Designing a nanobody against a Corynebacterium IS3 family transposase

The target, an IS3 family transposase from Corynebacterium (possibly one domain of it): MDTANPKPEDLNARRLRDGVLVERISAVHQANYGVYGVRKMWHALHHEGIDIGREHTARLMRLAGVPGKK

The starting nanobody, numbered sequentially along its chain: QVQLVESGGGLVQAGGSLRLSCAASGRTSSIFLVGWFRQAPGKEREIVGAIRWKTGKPYYADSVRGRVTISRDYAQNTVYLQMNSLKPEDTAVYYCAAMEKLDASKRRFIDSFAYWGQGTQVTVSS

Co-folded model of the target and the binder:
Amino acid sequence: MDTANPKPEDLNARRLRDGVLVERISAVHQANYGVYGVRKMWHALHHEGIDIGREHTARLMRLAGVPGKK
Amino acid sequence: QVQLVESGGGLVQAGGSLRLSCAASGRTSSIFLVGWFRQAPGKEREIVGAIRWKTGKPYYADSVRGRVTISRDYAQNTVYLQMNSLKPEDTAVYYCAAMEKLDASKRRFIDSFAYWGQGTQVTVSS
């Protein structure tokens, strides 16, 4: 019955997770001379143990202020 | 196969400080993040902060920013939570937890933390 009514996620936890992801995206982008697009970023994050989707990656790249339209 | 043991909890007066420790053992090289969580009576377990195991980069929840410091002693496989300016509302059981992978198939960030310690009680008296 109530599997579809999860408690609201703790906003602090969501913000902290996004901070980790944004920091990693920025570091990978910088280490690769700013040439990574979304697809390469997505692969790089998976390689280091960050399992997120391509659209989520694109959104986080925009949040981090790095190019993500490719 | 990571084991975590918290220590350092106790009774402290408001305005005081306390340092908690989280000793990790087992396959510690597989850890991506170690997190500190707390659970006050009648409340949900909430994140306090986390630290990137391999780099030592800390991250803090907004609710405690400026009052806590998370650090790592890599040689001792230990993570610390330094808490300052303690308030009665900081009273809780404090847990350390570890994740090997940040998995977006998990609905909540807390669900990525696969290994948990047994907790240490912190009581802040007014």
């Amino acid at each position: 019955m109530d599997t579809a009514n999860p408690k609201p996620e703790d906003l602090n936890a969501r913000r902290l997770r996004d901070g980790v992801l944004v920091e990693r995206i920025s570091a990978v982008h910088q280490a690769n001379y700013g040439v990574y697009g979304v697809r390469k970023m997505w692969h790089a994050l998976h390689h280091e143990g960050i399992d997120i989707g391509r659209e989520h990656t694109a959104r986080l790249m925009r949040l981090a202020g790095v190019p993500g339209k490719k | 196969q990571v084991q975590l043991v918290e220590s350092g909890g106790g009774l402290v007066q408001a305005g005081g400080s306390l340092r908690l420790s989280c000793a990790a053992s087992g396959r510690t090289s597989s850890i991506f993040l170690v997190g500190w969580f707390r659970q006050a009576p009648g409340k949900e377990r909430e994140i306090v902060g986390a630290i990137r195991w391999k780099t030592g980069k800390p991250y803090y929840a907004d609710s405690v920013r400026g009052r806590v410091t998370i650090s790592r002693d890599y040689a001792q496989n230990t993570v610390y939570l330094q808490m300052n300016s303690l308030k009665p509302e900081d009273t809780a059981v404090y847990y350390c937890a570890a994740m090997e992978k940040l998995d977006a198939s998990k609905r909540r960030f807390i669900d990525s933390f696969a290994y948990w310690g047994q907790g240490t009680q912190v009581t802040v008296s007014s």

All structures and changes in binding described here are predictions, not measurements.

Step 1. R107G removes a CDR3 arginine that hydrogen-bonds to the backbone of target K7. The swap is predicted to be neutral, and the starting design remains the current lead. Glycine only grazes target R17, so the lost bond seems to contribute little.

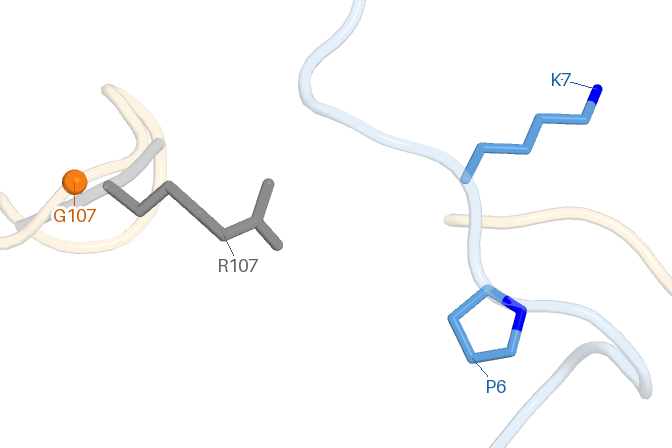
R107G near target P6 and K7, with the old side chain in gray, the new one in orange and target residues in blue. Each close-up shows one of several predicted models, with close polar atoms joined by dashes; the discussion ignores those that don't recur across predictions.

Step 2. K101G+L102V+R107G shortens three CDR3 residues. Besides R107's bond, this involves K101, which rests on target G49 and D51, and L102, which packs against R17 and L21 and makes backbone hydrogen bonds with G49 and D51. The computed effect is neutral, and the swaps are dropped. Both glycines make little contact, but V102 keeps the backbone bonds and settles on target I50, which may help offset the losses.

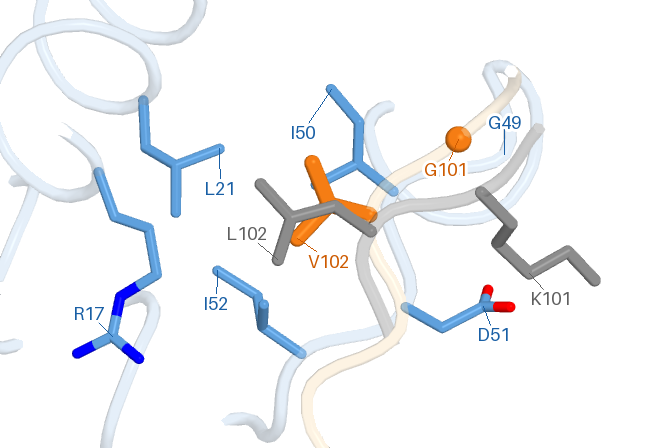
L102V and K101G with target R17, L21 and G49 through I52.

Step 3. F109I replaces a CDR3 ring that lies against target A13, L16 and R17 while its backbone bonds to E9. The predicted effect is negative. The model cannot place this variant with confidence, so its contacts are unknown. Plausibly, a branched side chain covers this helical surface less well than a broad ring.

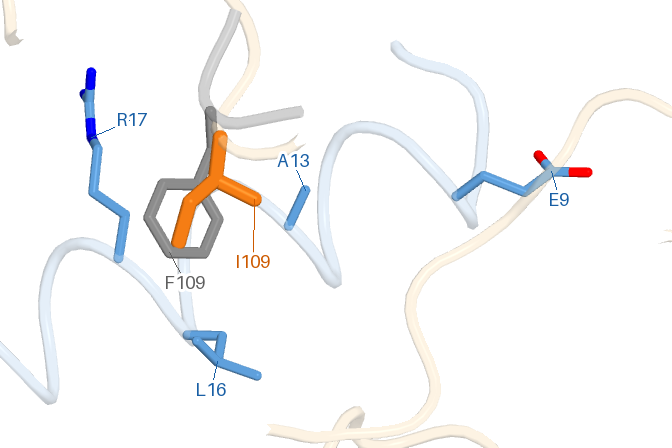
F109I with target E9, A13, L16 and R17.

Step 4. F32I changes a CDR1 residue that packs against target I50. Predicted binding is about the same, so F32 stays. Isoleucine only brushes target E48 and G49, suggesting that the ring's contact with I50 is dispensable here.

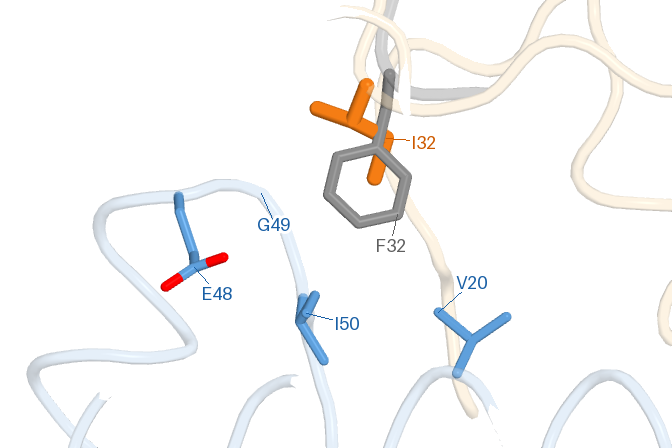
F32I with target V20, E48, G49 and I50.

Step 5. D103Y replaces a CDR3 aspartate that sits at the edge of target D51. The swap is computed to be favorable and gives a new current lead. Tyrosine packs against D51, although binder K101 loses that contact and binder R52 loses its salt bridge to target E48. The gain probably comes from adding contact surface while removing a negative charge beside another.

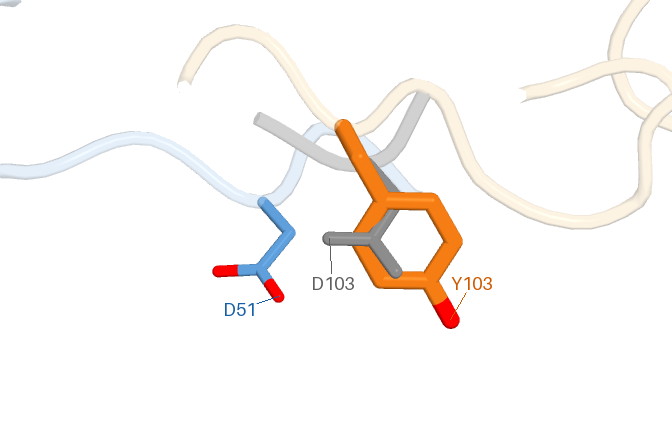
D103Y beside target D51.

Step 6. Y59L alters a CDR2 tyrosine resting on target L16 and V20. The variant is less likely to bind than the current lead, by the model. Leucine still covers both and touches G19, but binder A104 loses its backbone bond to target D51. Local packing does not explain the result, though a small change in how the binder sits might.

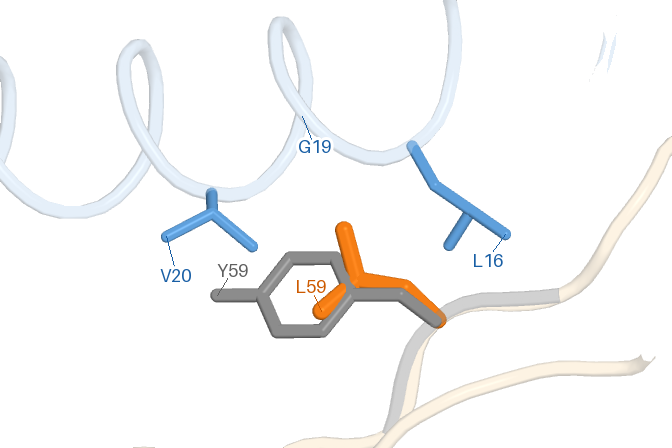
Y59L with target L16, G19 and V20, the old binder laid onto the new pose.

Step 7. L102R puts a charge on the CDR3 residue that packs against target R17 and L21 and pairs with the backbone of G49 and D51. It is predicted to be deleterious. The binder shifts, leaving the arginine just skimming target E48 and G49, and binder A104 loses its hold on D51 and I52. New contacts elsewhere do not compensate. A long, positive side chain probably suits neither the hydrophobic L21 nor the positive R17.

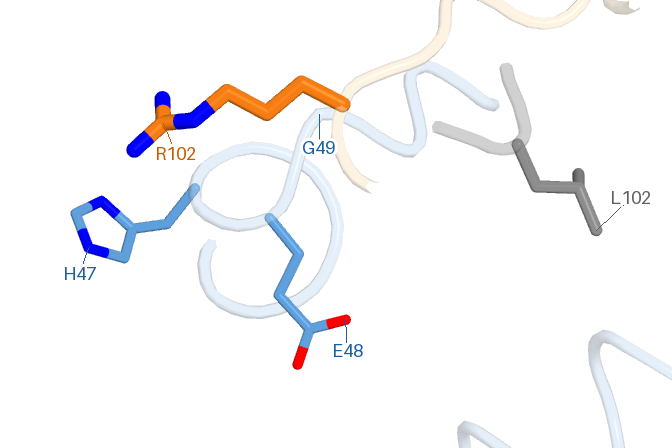
L102R with target H47, E48 and G49, the old binder laid onto the new pose.

Step 8. K101R exchanges one positive residue for another where CDR3 rests on target G49. The predicted effect is positive, and the swap joins D103Y in the current lead. Arginine keeps that packing and adds a hydrogen bond to the backbone of target H46. Its longer reach and extra hydrogen-bond donors are the likely advantage.

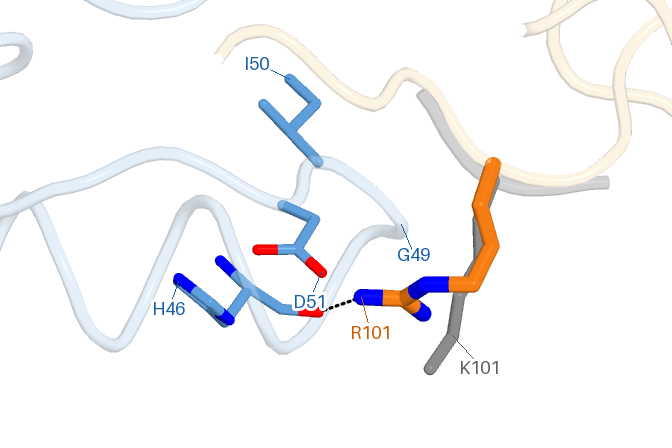
K101R with target H46, G49, I50 and D51.

Step 9. A104V enlarges a CDR3 residue that touches target I52 and bonds through its backbone to R17 and D51. The swap is computed to be neutral and is set aside. Valine reaches target L21 and keeps the I52 and D51 contacts but loses the R17 bond, so gain and loss may cancel.

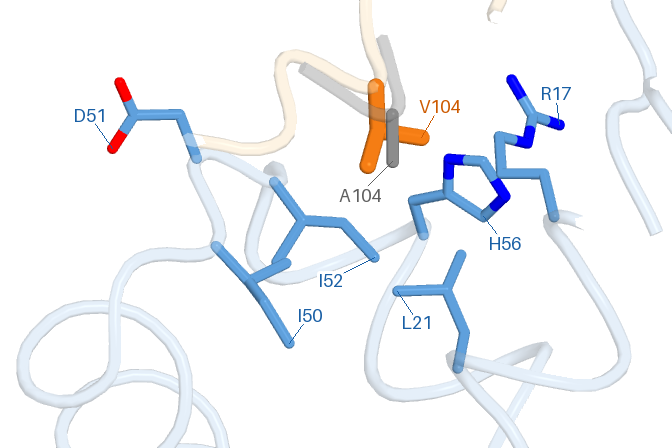
A104V with target R17, L21, I50, D51, I52 and H56.

Step 10. L102I moves the branch point of a side chain that now packs against target R17, L21 and I50. The model finds this unfavorable. Isoleucine keeps I50 and the backbone pairing but leaves R17 and L21, and binder A104 loses its bond to R17. Leucine's shape seems to fit better, although valine gave up similar packing at no net cost in step 2, in a different background.

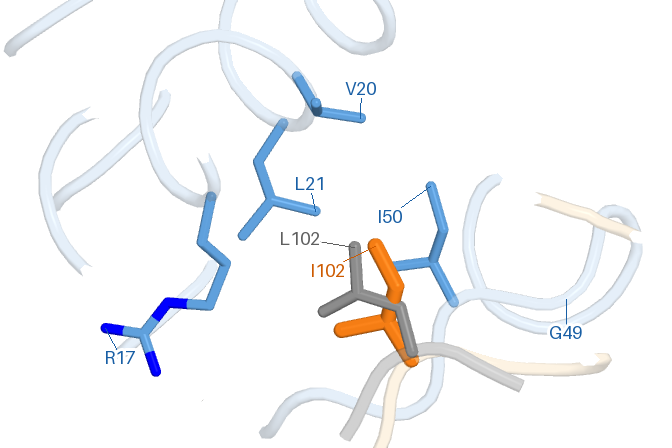
L102I with target R17, V20, L21, G49 and I50.

Step 11. F32Y+R101G+S105G changes the ring on target I50, the arginine on H46 and G49, and a CDR3 serine loosely near D51, I52, G53 and H56. The predicted effect is strongly negative. Y32 only grazes target V20 and R24, G101 has no stable contact, and binder L102 and Y103 lose part of their grip. Two new glycines may loosen CDR3, but no single swap can be blamed.

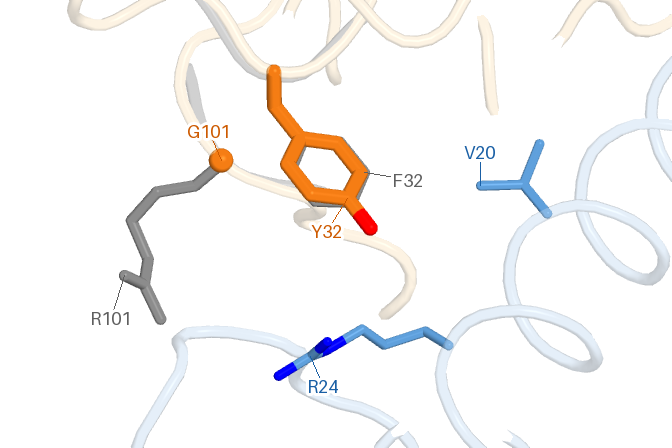
R101G and F32Y with target V20 and R24, the old binder laid onto the new pose.

Step 12. R52I+S112N+A114D replaces a CDR2 arginine close to the like-charged target R24, along with two CDR3 residues that make no lasting target contact. The combination is computed to be highly unfavorable. The new isoleucine packs against R24 and the other two stay clear of the target, while binder L102 and A104 lose their contacts with target R17. Any relief of repulsion seems outweighed, perhaps by a change in CDR3's shape.

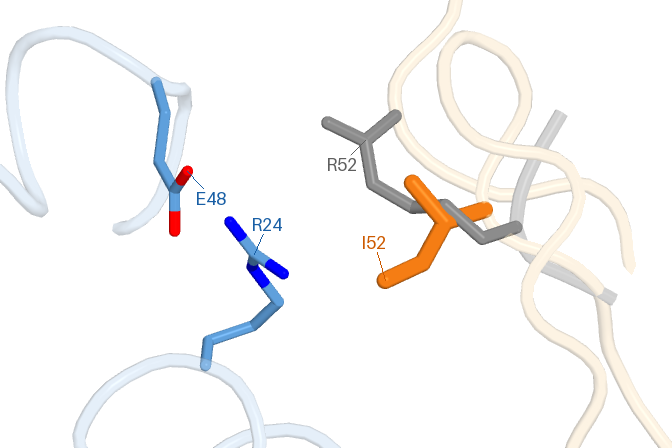
R52I with target R24 and E48.

Step 13. A50V+Y103L+R108E changes a CDR2 alanine just reaching target L16, the tyrosine on D51, and a CDR3 arginine lying against E9. Together they are predicted to be deleterious. V50 packs on L16 and L103 on D51, while E108 forms a salt bridge with target R14 but sits close to the negative D10. Binder A104 and F109 lose their backbone bonds to target R17 and E9. The charge reversal may contribute, though it is not tested alone.

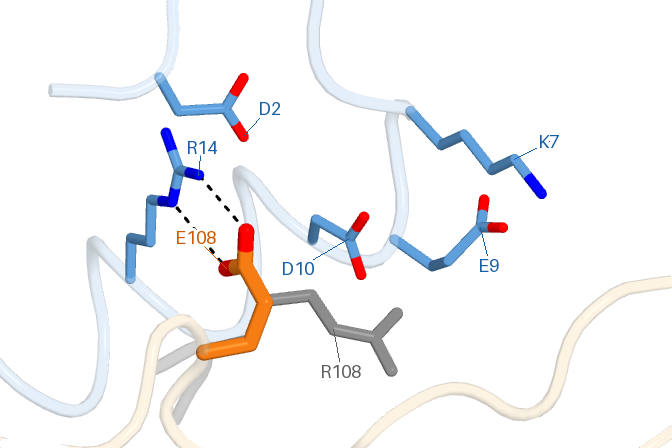
R108E with target D2, K7, E9, D10 and R14.

Step 14. R52L+R101G+L102V replaces the arginine near target R24, the arginine bonded to H46, and the leucine on R17, L21 and I50. This variant is far less likely to bind, by the model. No reliable pose emerges, so contacts cannot explain it. G101 and V102 were tolerated together in step 2, which suggests that their cost depends on the surrounding sequence or that R52L is harmful.

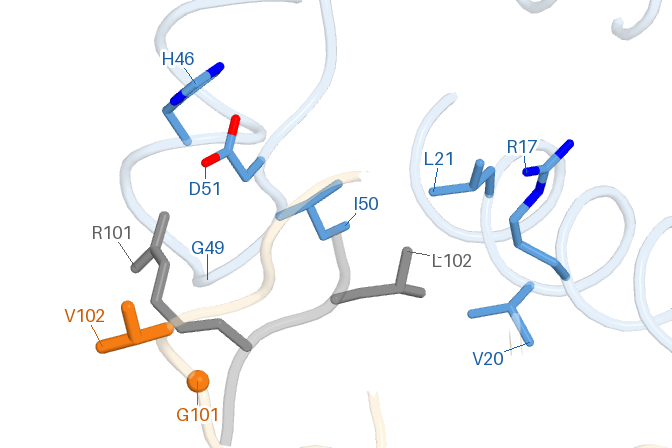
L102V and R101G with target R17, V20, L21, H46 and G49 through D51, the variant laid onto the earlier design's pose.

Step 15. R52N+Y59W+R101T changes the same two arginines and the tyrosine that packs against target L16 and V20 and now hydrogen-bonds to E23. The predicted effect is sharply negative. N52 makes only glancing contact with target R24, W59 covers L16, G19, V20 and E23 without the hydrogen bond, and T101 no longer reaches H46. Binder A104 also loses its bond to target R17. The missing hydrogen bonds are a plausible shared cause.

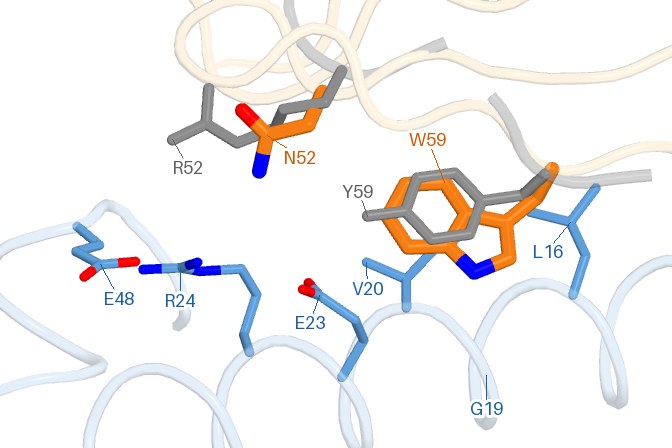
Y59W and R52N with target L16, G19, V20, E23, R24 and E48.

Step 16. Y59S+R101S+F109V shrinks the residues that meet target L16, V20 and E23; H46 and G49; and A13, L16 and R17, respectively. The result is computed to be very unfavorable. The model finds no convincing placement, probably because so much contact surface is removed at once.

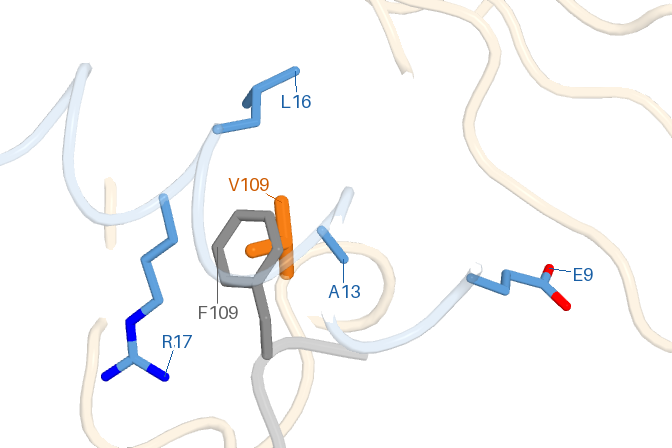
F109V with target E9, A13, L16 and R17.

Step 17. R52N+T55W+A104V changes the arginine near target R24, a CDR2 threonine with no lasting contact, and the alanine that meets R17, D51 and I52. The combination is predicted to be beneficial and becomes the current lead. N52 and W55 touch R24 only lightly, while V104 packs against R17, L21 and I52 with its backbone bonds intact. Binder F32 gains packing on target V20, Y59 on E23, and K106 forms a salt bridge with D51. Reduced repulsion and closer packing may work together, since A104V alone was neutral and R52N also appeared in the unfavorable step 15.

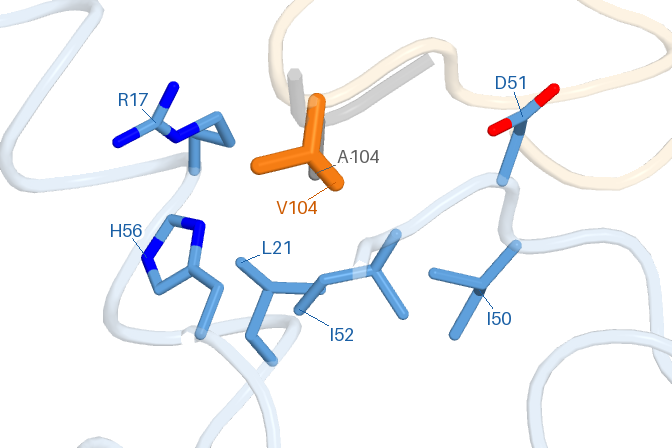
A104V with target R17, L21, I50, D51, I52 and H56.

The best design overall carries R52N+T55W+K101R+D103Y+A104V. It has a confidently modelled interface and is predicted to be far more likely to bind than the starting nanobody.

Its sequence: QVQLVESGGGLVQAGGSLRLSCAASGRTSSIFLVGWFRQAPGKEREIVGAINWKWGKPYYADSVRGRVTISRDYAQNTVYLQMNSLKPEDTAVYYCAAMERLYVSKRRFIDSFAYWGQGTQVTVSS

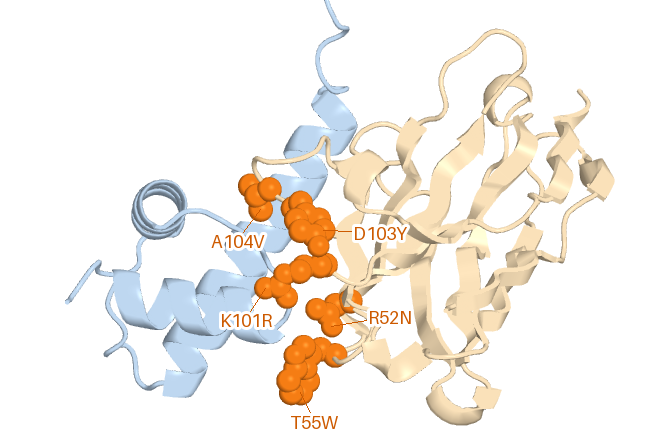
The final complex, with the target in pale blue, the binder in pale orange and side chains that differ from the start as orange spheres.

The predictions favor a binder that covers the target helix from A13 to E23 with aromatic and hydrophobic side chains and pairs its CDR3 backbone with the target loop at G49 and D51. On the helix, they favor phenylalanine at binder position 109, tyrosine at 59, and leucine at 102 against target R17 and L21. Along the loop, they favor arginine at 101 to reach the H46 backbone, tyrosine over aspartate at 103 beside D51, and a small hydrophobic residue at 104.

Binder R107 and the ring of F32 appear replaceable, while N52 and W55 are supported only together with V104. The predictions argue against arginine or isoleucine at 102 and smaller aliphatic residues at 59 or 109. More tentatively, they discourage a negative charge at 108 and combinations that strip away R101.